Scientist: The target is a MerR family transcriptional regulator from the Terrabacteria group, possibly a single domain of it: MREERRDEPLFMISVVARICDMHPQSIRLYERLGLIRPRYISKRRFFSEADIERLRQIRRLTQEMGVNLAGVEIIFSLLDKIDQLQQELEDVKAEHRRATGAFLLPASPDE

The starting binder is an antibody Fv: VH: EVQLVESGGGLVQPGGSLRLSCAASGYTFSMYIMNWVRQAPGKGLEWMGWIFPDGDTIIYADSVKGRFTFSLDTSKSTAYLQMNSLRAEDTAVYYCARQEKFRYLGYWGQGTLVTVSS VL: DIQMTQSPSSLSASVGDRVTITCKASQNILLSLAWYQQKPGKAPKALIYSASIRVSGVPYRFSGSGSGTDFTLTISSLQPEDFATYYCQQGSSPPFTFGQGTKVEIK

In silico complex, binder last:
């Protein structure tokens, strides 16, 4: 329930453009590239707080660090890869704990 | 759970028309681009195009441009493929597929077969 | 249009074997490559996106590597359920294009 407020589509593009200090055409370009995903209601775009946070990340990378949009997409995909590797590491740690403790204590559901 | 279900396939004569439906459930339909992909019997996958959730921003592959039309009915969470002037080479299984981040197709329907023959 | 070329067209392998499938793009697509598995009579199932990131729920024996124009899907220990055709797909720019497929047969 509380996670749903962050994803709730509350803001129109004109508000988001002002909040993020971005031209609306840039926000439309980011949508076409798949970098953000607003919700359409009656053919109008509505953005969530999570979308605004993402747009601020894009603005920082492009305007403050000079990264082009292809680079932004690569950065975001590499962040996904890092998250996946971290999860795989935790899975390997859990498997090692189960293997070394199998005779005395069975692994818990979260191991 | 995300589900896509195609329907409307069947046997049709050359020059005929057919409308396929893709009923979506388990996600916010108006947040995702819908793709159409077809596969002729014994052949590989052919991307046919995509439609944005605004219902108006559409890209067609050259092989279907001018003959096929994509549309959405957001109130029914359904995408449509209108096929006109059908030809024998349009015989295929037709899939709808939801586009994910980084432009891969993460969820596919089961497909519906369209056979174009005399 | 960006052409995707897979090799081999087919292969036979035993359960437990390491299987490697390659995919070449006709121009640089950076990391914008996905891999799909398709079993007879079924829709494709996404395995890998962005060249190397597993889709949620895909077994760890599937891995992807590569960038630019040369990409590889590896199945580290082939299982009976991995008998299928595998496709690569570029997502760099429309039209999205697929490789011709690689049929993996169990000996």
């Amino acid at each position: 329930m509380r996670e749903e407020r962050r994803d709730e589509p509350l803001f129109m593009i004109s508000v988001v453009a002002r909040i993020c200090d971005m031209h609306p055409q840039s926000i439309r370009l980011y949508e076409r590239l798949g970098l953000i995903r607003p919700r359409y209601i009656s053919k109008r775009r509505f953005f969530s707080e999570a979308d605004i946070e993402r747009l601020r990340q894009i603005r920082r990378l492009t305007q403050e660090m000079g990264v082009n949009l292809a680079g932004v997409e690569i950065i975001f995909s590499l962040l996904d890869k890092i998250d996946q590797l971290q999860q795989e590491l935790e899975d390997v740690k859990a498997e090692h704990r189960r293997a070394t403790g199998a005779f005395l204590l069975p692994a818990s559901p979260d191991e | 759970e995300v589900q896509l279900v195609e329907s409307g396939g069947g046997l049709v004569q050359p020059g005929g028309s057919l409308r396929l439906s893709c009923a979506a459930s388990g996600y916010t339909f108006s947040m995702y681009i819908m793709n159409w992909v077809r596969q002729a019997p014994g052949k590989g996958l052919e991307w046919m195009g995509w439609i944005f959730p605004d219902g108006d921003t559409i890209i067609y592959a050259d092989s279907v441009k001018g003959r096929f039309t994509f549309s959405l009915d957001t109130s029914k969470s359904t995408a449509y493929l209108q096929m006109n002037s059908l030809r024998a080479e349009d015989t295929a299984v037709y899939y709808c597929a939801r586009q994910e981040k980084f432009r891969y197709l993460g969820y596919w329907g089961q497909g519906t077969l369209v056979t174009v023959s005399s | 249009d960006i052409q995707m070329t897979q090799s081999p067209s087919s292969l036979s392998a035993s359960v437990g074997d390491r299987v490697t499938i390659t995919c070449k793009a006709s121009q640089n697509i950076l990391l914008s490559l996905a891999w799909y598995q398709q079993k007879p009579g079924k829709a494709p199932k996404a395995l890998i996106y962005s060249a190397s990131i597993r889709v949620s729920g895909v077994p760890y024996r599937f891995s992807g590597s590569g960038s630019g124009t040369d990409f590889t899907l590896t199945i580290s220990s082939l299982q009976p359920e991995d008998f299928a055709t595998y496709y690569c797909q570029q997502g760099s720019s429309p039209p999205f294009t697929f490789g011709q497929g690689t049929k993996v047969e169990i000996k």

Where does it sit?

Colleague: The heavy chain, HC, covers the target's arginine-rich stretch from E31 to K43. Its CDR-H3 also reaches a helical surface from E73 to D91, where the light chain, LC, lies. Binder residues always carry HC or LC here, and the rest are the target's. Numbering is sequential along each chain. All structures and outcomes are computed, and no experiment supports them.

Scientist: We begin with HC F102Y. In CDR-H3, the phenylalanine rests against E73, F76 and S77. What does a hydroxyl do?

Colleague: Predicted affinity holds about level, so phenylalanine stays. Tyrosine keeps that packing and hydrogen-bonds to D80 and the backbone of F76 and S77. However, LC Y49 loses its own bond to D80, which may offset the gain.

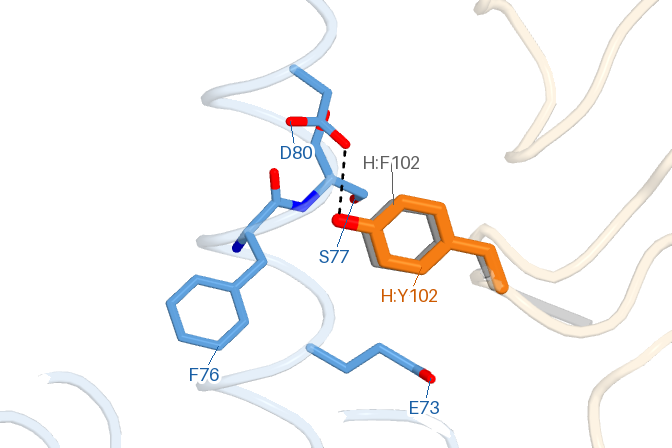
HC F102Y beside E73, F76, S77 and D80, with the old side chain gray, the new one orange and target residues blue. Dashes in these pictures mark polar contacts in a single prediction; a bond that most other predictions lack is treated as absent in the text.

Scientist: What about LC I53P? That CDR-L2 isoleucine lies against D80 and K81.

Colleague: It is strongly disfavored by the calculation and is dropped. The variant cannot be placed reliably on the target, so there are no contacts to explain why proline fares badly in this design.

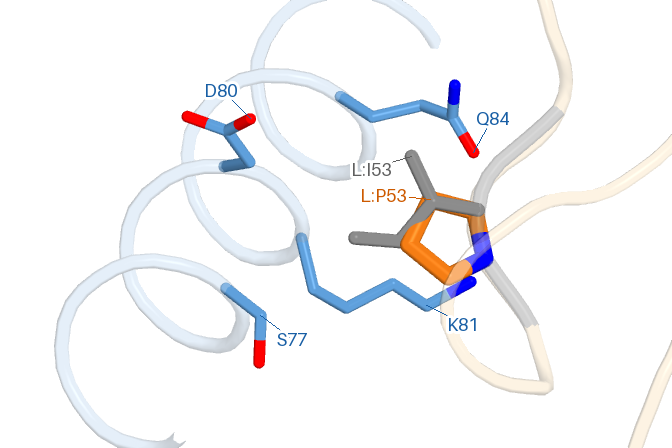
LC I53P laid onto the earlier design's pose, near S77, D80, K81 and Q84.

Scientist: In CDR-H2, HC F52 touches E31 and R32. How does HC F52Y fare?

Colleague: It is roughly equal by the score, and we keep the starting design. Tyrosine hydrogen-bonds to E31 and packs against Y40 in place of R32, apparently an even trade.

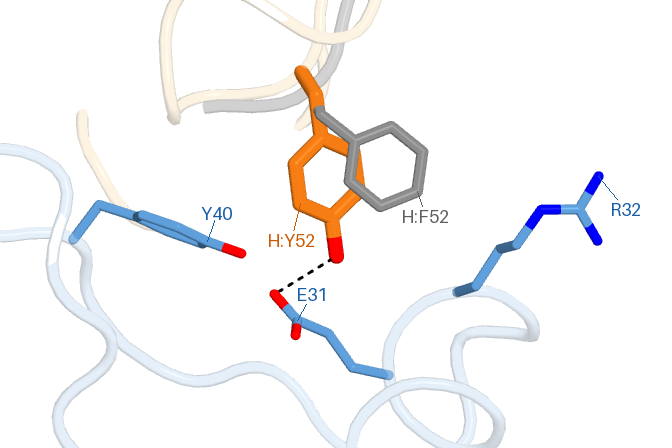
HC F52Y with E31, R32 and Y40.

Scientist: And HC K101N, where the CDR-H3 lysine forms a salt bridge with D80?

Colleague: Predicted affinity falls, so lysine remains. Asparagine hydrogen-bonds to R37 instead. This position may prefer a long or positive side chain, though that need not mean the bridge itself is essential.

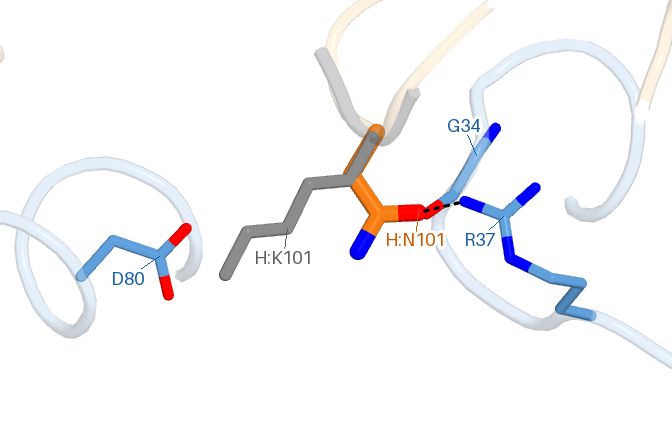
HC K101N with G34, R37 and D80.

Scientist: Next comes HC F29E+S30D in CDR-H1. The phenylalanine has no lasting target contact, while the serine lies against Y40 and hydrogen-bonds to its backbone.

Colleague: The pair is favored by the calculation and gives the best design so far. The contacts don't readily explain it. HC E29 only grazes R37 and R39, and HC D30 has no stable partner. HC Y32 now meets Y40, but HC T28 leaves R39, HC M31 leaves R37, and HC R98 comes near the like-charged R37. Negative charge may suit this basic patch, or the loop may settle differently. Neither change can take the credit alone.

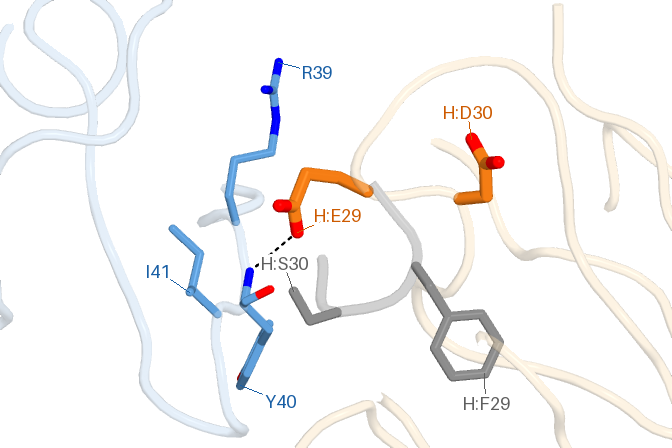
HC F29E+S30D near R39, Y40 and I41, with the old binder laid onto the new pose.

Scientist: On that background, HC F52 packs against just R32. What does HC F52Y do here?

Colleague: The calculation has no real preference, so the change is left out. Tyrosine touches both E31 and R32, which suggests that either aromatic ring serves.

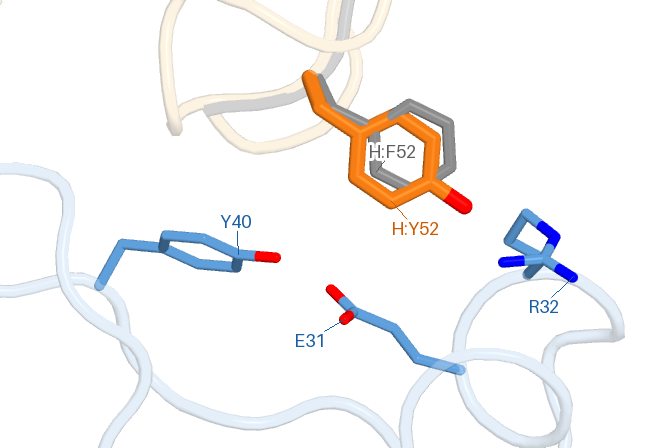
HC F52Y beside E31, R32 and Y40.

Scientist: Then HC K101H + LC S50Y. The lysine pairs with D80, and the CDR-L2 serine brushes S77.

Colleague: This is expected to be a much weaker binder, and both changes are discarded. No dependable pose emerges. Histidine is shorter than lysine and mostly neutral, and tyrosine could crowd the helix, but their effects can't be separated.

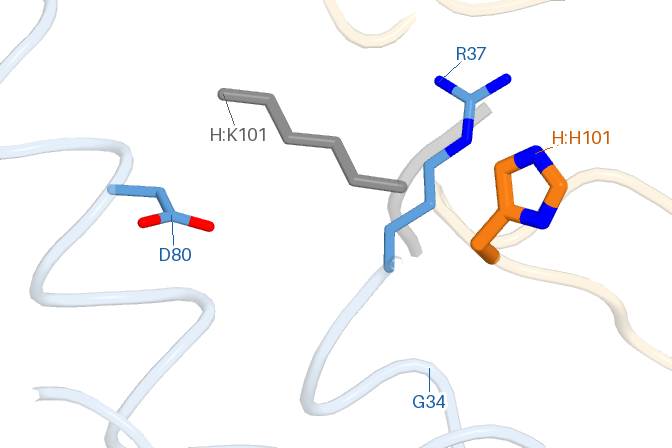
HC K101H with G34, R37 and D80.

Scientist: HC T57, in CDR-H2, only just reaches R32. What happens with HC T57D?

Colleague: Predicted affinity rises, making this the best design so far. Aspartate forms a salt bridge with R32, and turning a marginal contact into a charge pair is the likely benefit. Elsewhere, HC D30 gains a bridge to R39, and HC R103 settles against L33.

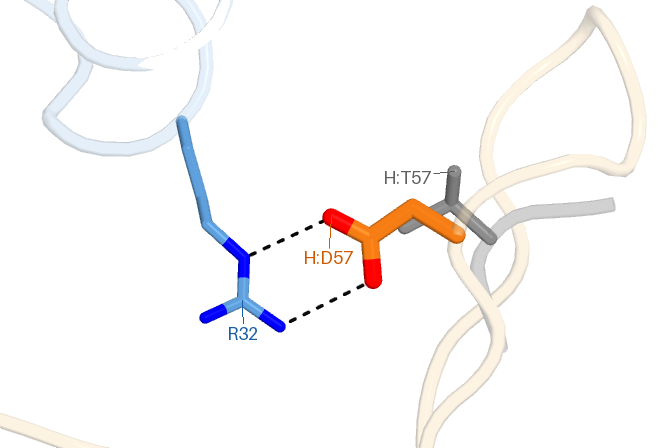
HC T57D beside R32.

Scientist: Now HC D30S + LC L30I. The aspartate at this stage bridges to R37 and R39, and the CDR-L1 leucine contacts I74.

Colleague: The result is about a tie, and neither change is kept. Serine still touches R39, to which HC Y32 now hydrogen-bonds, and isoleucine still covers I74. The aspartate's bridges disappear, and HC K101 loses its bridge to D80 and sits near R54. Those charge pairs seem dispensable, unless the other shifts compensate.

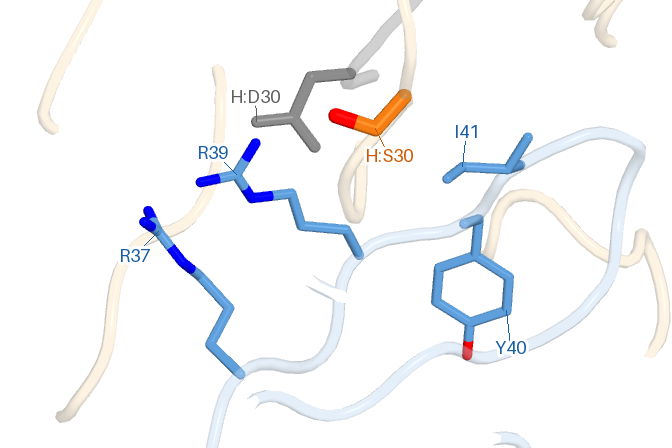
HC D30S with R37, R39, Y40 and I41.

Scientist: How about HC D57N, replacing the aspartate paired with R32?

Colleague: It is inferior by the score, so aspartate stays. Asparagine makes only glancing contact with R32, and HC D54 comes away from Y40. Since the two side chains are nearly the same size, charge is probably what matters.

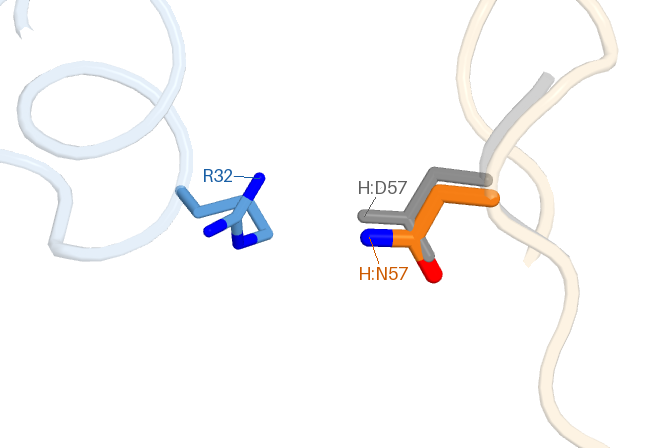
HC D57N beside R32.

Scientist: This round puts LC I53P into the current design, where the isoleucine lies along S77, D80 and K81.

Colleague: Here it is superior by the score and becomes part of the best design so far. Proline touches only K81. HC K101 gives up D80 and rests against I36 and R37, near the positive R54. These contacts don't clearly explain the gain, though proline might steady CDR-L2 in a shape that suits this pose. The same change was strongly disfavored before the three HC changes, so its effect appears to depend on background.

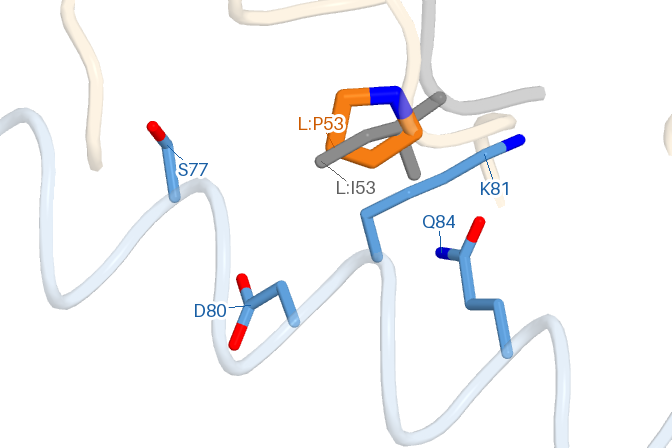
LC I53P with S77, D80, K81 and Q84.

Scientist: HC D30 now has a salt bridge to R37. What follows from HC D30G?

Colleague: Predicted affinity hardly moves, and aspartate is retained. Glycine skims R39, Y40 and I41. The backbones of HC E29 and HC M31 gain hydrogen bonds to R39 and Y40 respectively, while HC Y32 loses E31 and Y40. The loop seems to have alternative arrangements of similar worth.

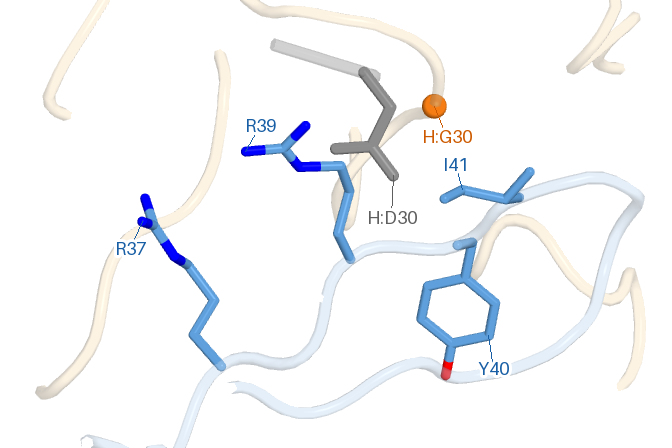
HC D30G with R37, R39, Y40 and I41.

Scientist: In CDR-L1, LC S32 hydrogen-bonds to E73. What about LC S32D?

Colleague: The calculation disfavors it, so serine stays. Aspartate puts a negative charge beside E73, probably replacing a hydrogen bond with repulsion.

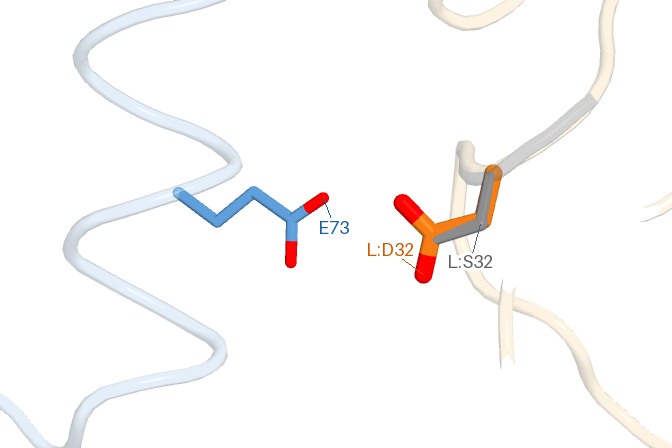
LC S32D beside E73.

Scientist: And HC D57N with the proline in place? The aspartate still pairs with R32.

Colleague: Predicted affinity falls sharply, and the change is rejected. Asparagine holds no consistent contact, and HC Y32 loses E31 and Y40. HC K101 regains its bridge to D80 without rescuing the design. This again points to a need for negative charge opposite R32.

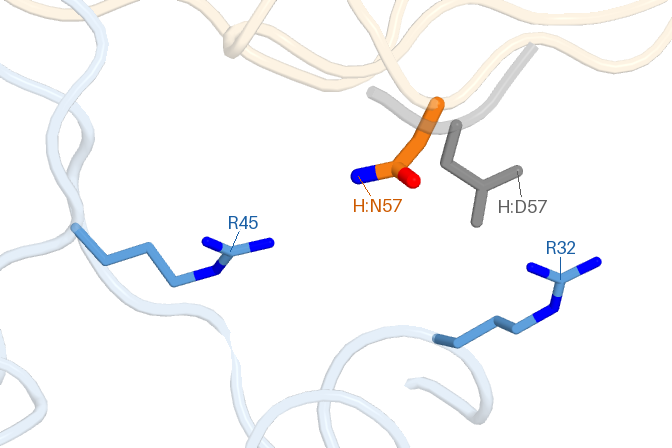
HC D57N with R32 and R45.

Scientist: What does HC F102Y do in this setting? The phenylalanine sits against E73, F76 and S77, and its backbone hydrogen-bonds to that of G34.

Colleague: It is expected to bind about as well, so phenylalanine remains. Tyrosine keeps the G34 bond, shifts its packing from E73 to D80, and hydrogen-bonds to R54 and D80. LC P53 also reaches D80. The new bonds may only repay the cost of taking the hydroxyl out of water.

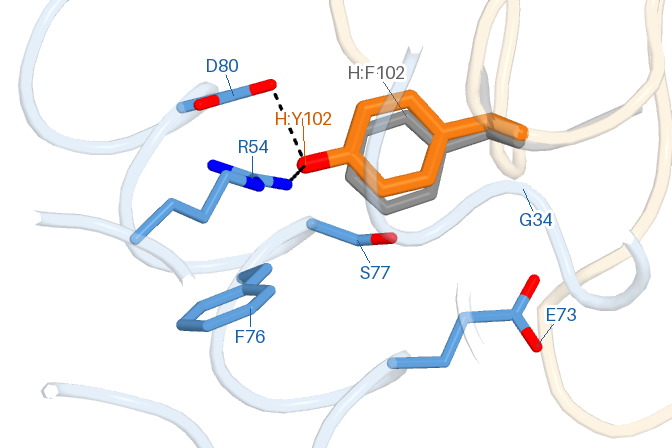
HC F102Y with G34, R54, E73, F76, S77 and D80.

Scientist: Which design is best overall?

Colleague: The one carrying HC F29E+S30D+T57D + LC I53P. It is expected to be a much stronger binder than the start, and its interface is modelled with confidence. Its sequence is: VH: EVQLVESGGGLVQPGGSLRLSCAASGYTEDMYIMNWVRQAPGKGLEWMGWIFPDGDDIIYADSVKGRFTFSLDTSKSTAYLQMNSLRAEDTAVYYCARQEKFRYLGYWGQGTLVTVSS VL: DIQMTQSPSSLSASVGDRVTITCKASQNILLSLAWYQQKPGKAPKALIYSASPRVSGVPYRFSGSGSGTDFTLTISSLQPEDFATYYCQQGSSPPFTFGQGTKVEIK

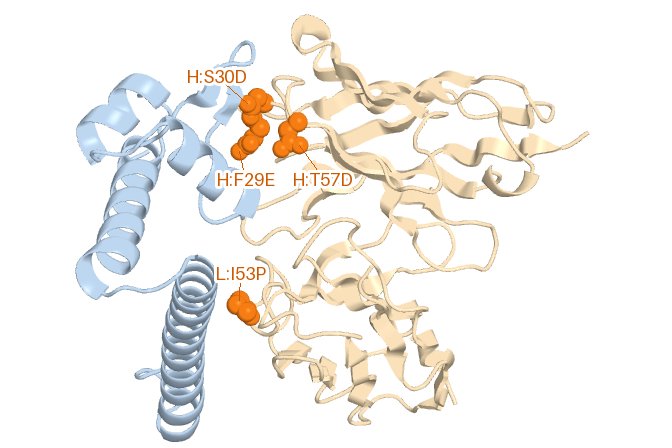
The whole final complex, with the target pale blue, the binder pale orange and the side chains that differ from the start as orange spheres.

Scientist: So what does this target want from a binder?

Colleague: The predictions favor acidic side chains facing its basic stretch, most clearly HC D57 opposite R32. HC E29 and HC D30 are favored as a pair, although that aspartate can be replaced with little effect. Nearby, HC D54 pairs with R45, and the aromatic rings of HC Y32 and HC F52 cover E31, R32 and Y40 between them.

In the middle, the modelled interface rests on an aromatic ring at HC 102 against F76 and S77, and on HC R103 pairing with E73. Lysine is preferred to asparagine at HC 101, even though its bridge to D80 can go.

Along the helix, the predictions favor neutral serine at LC 32, accept leucine or isoleucine at LC 30 against I74, and favor proline at LC 53 only in the design with the acidic HC changes. LC Y49, LC R54 and LC Y60 supply polar partners for D80, E88 and D91, though no round varies them.

The calculation argues against neutralizing HC 57 or placing an acid beside E73. It also offers no clear reward for extra hydroxyls at HC 52 or HC 102, even when they form new hydrogen bonds.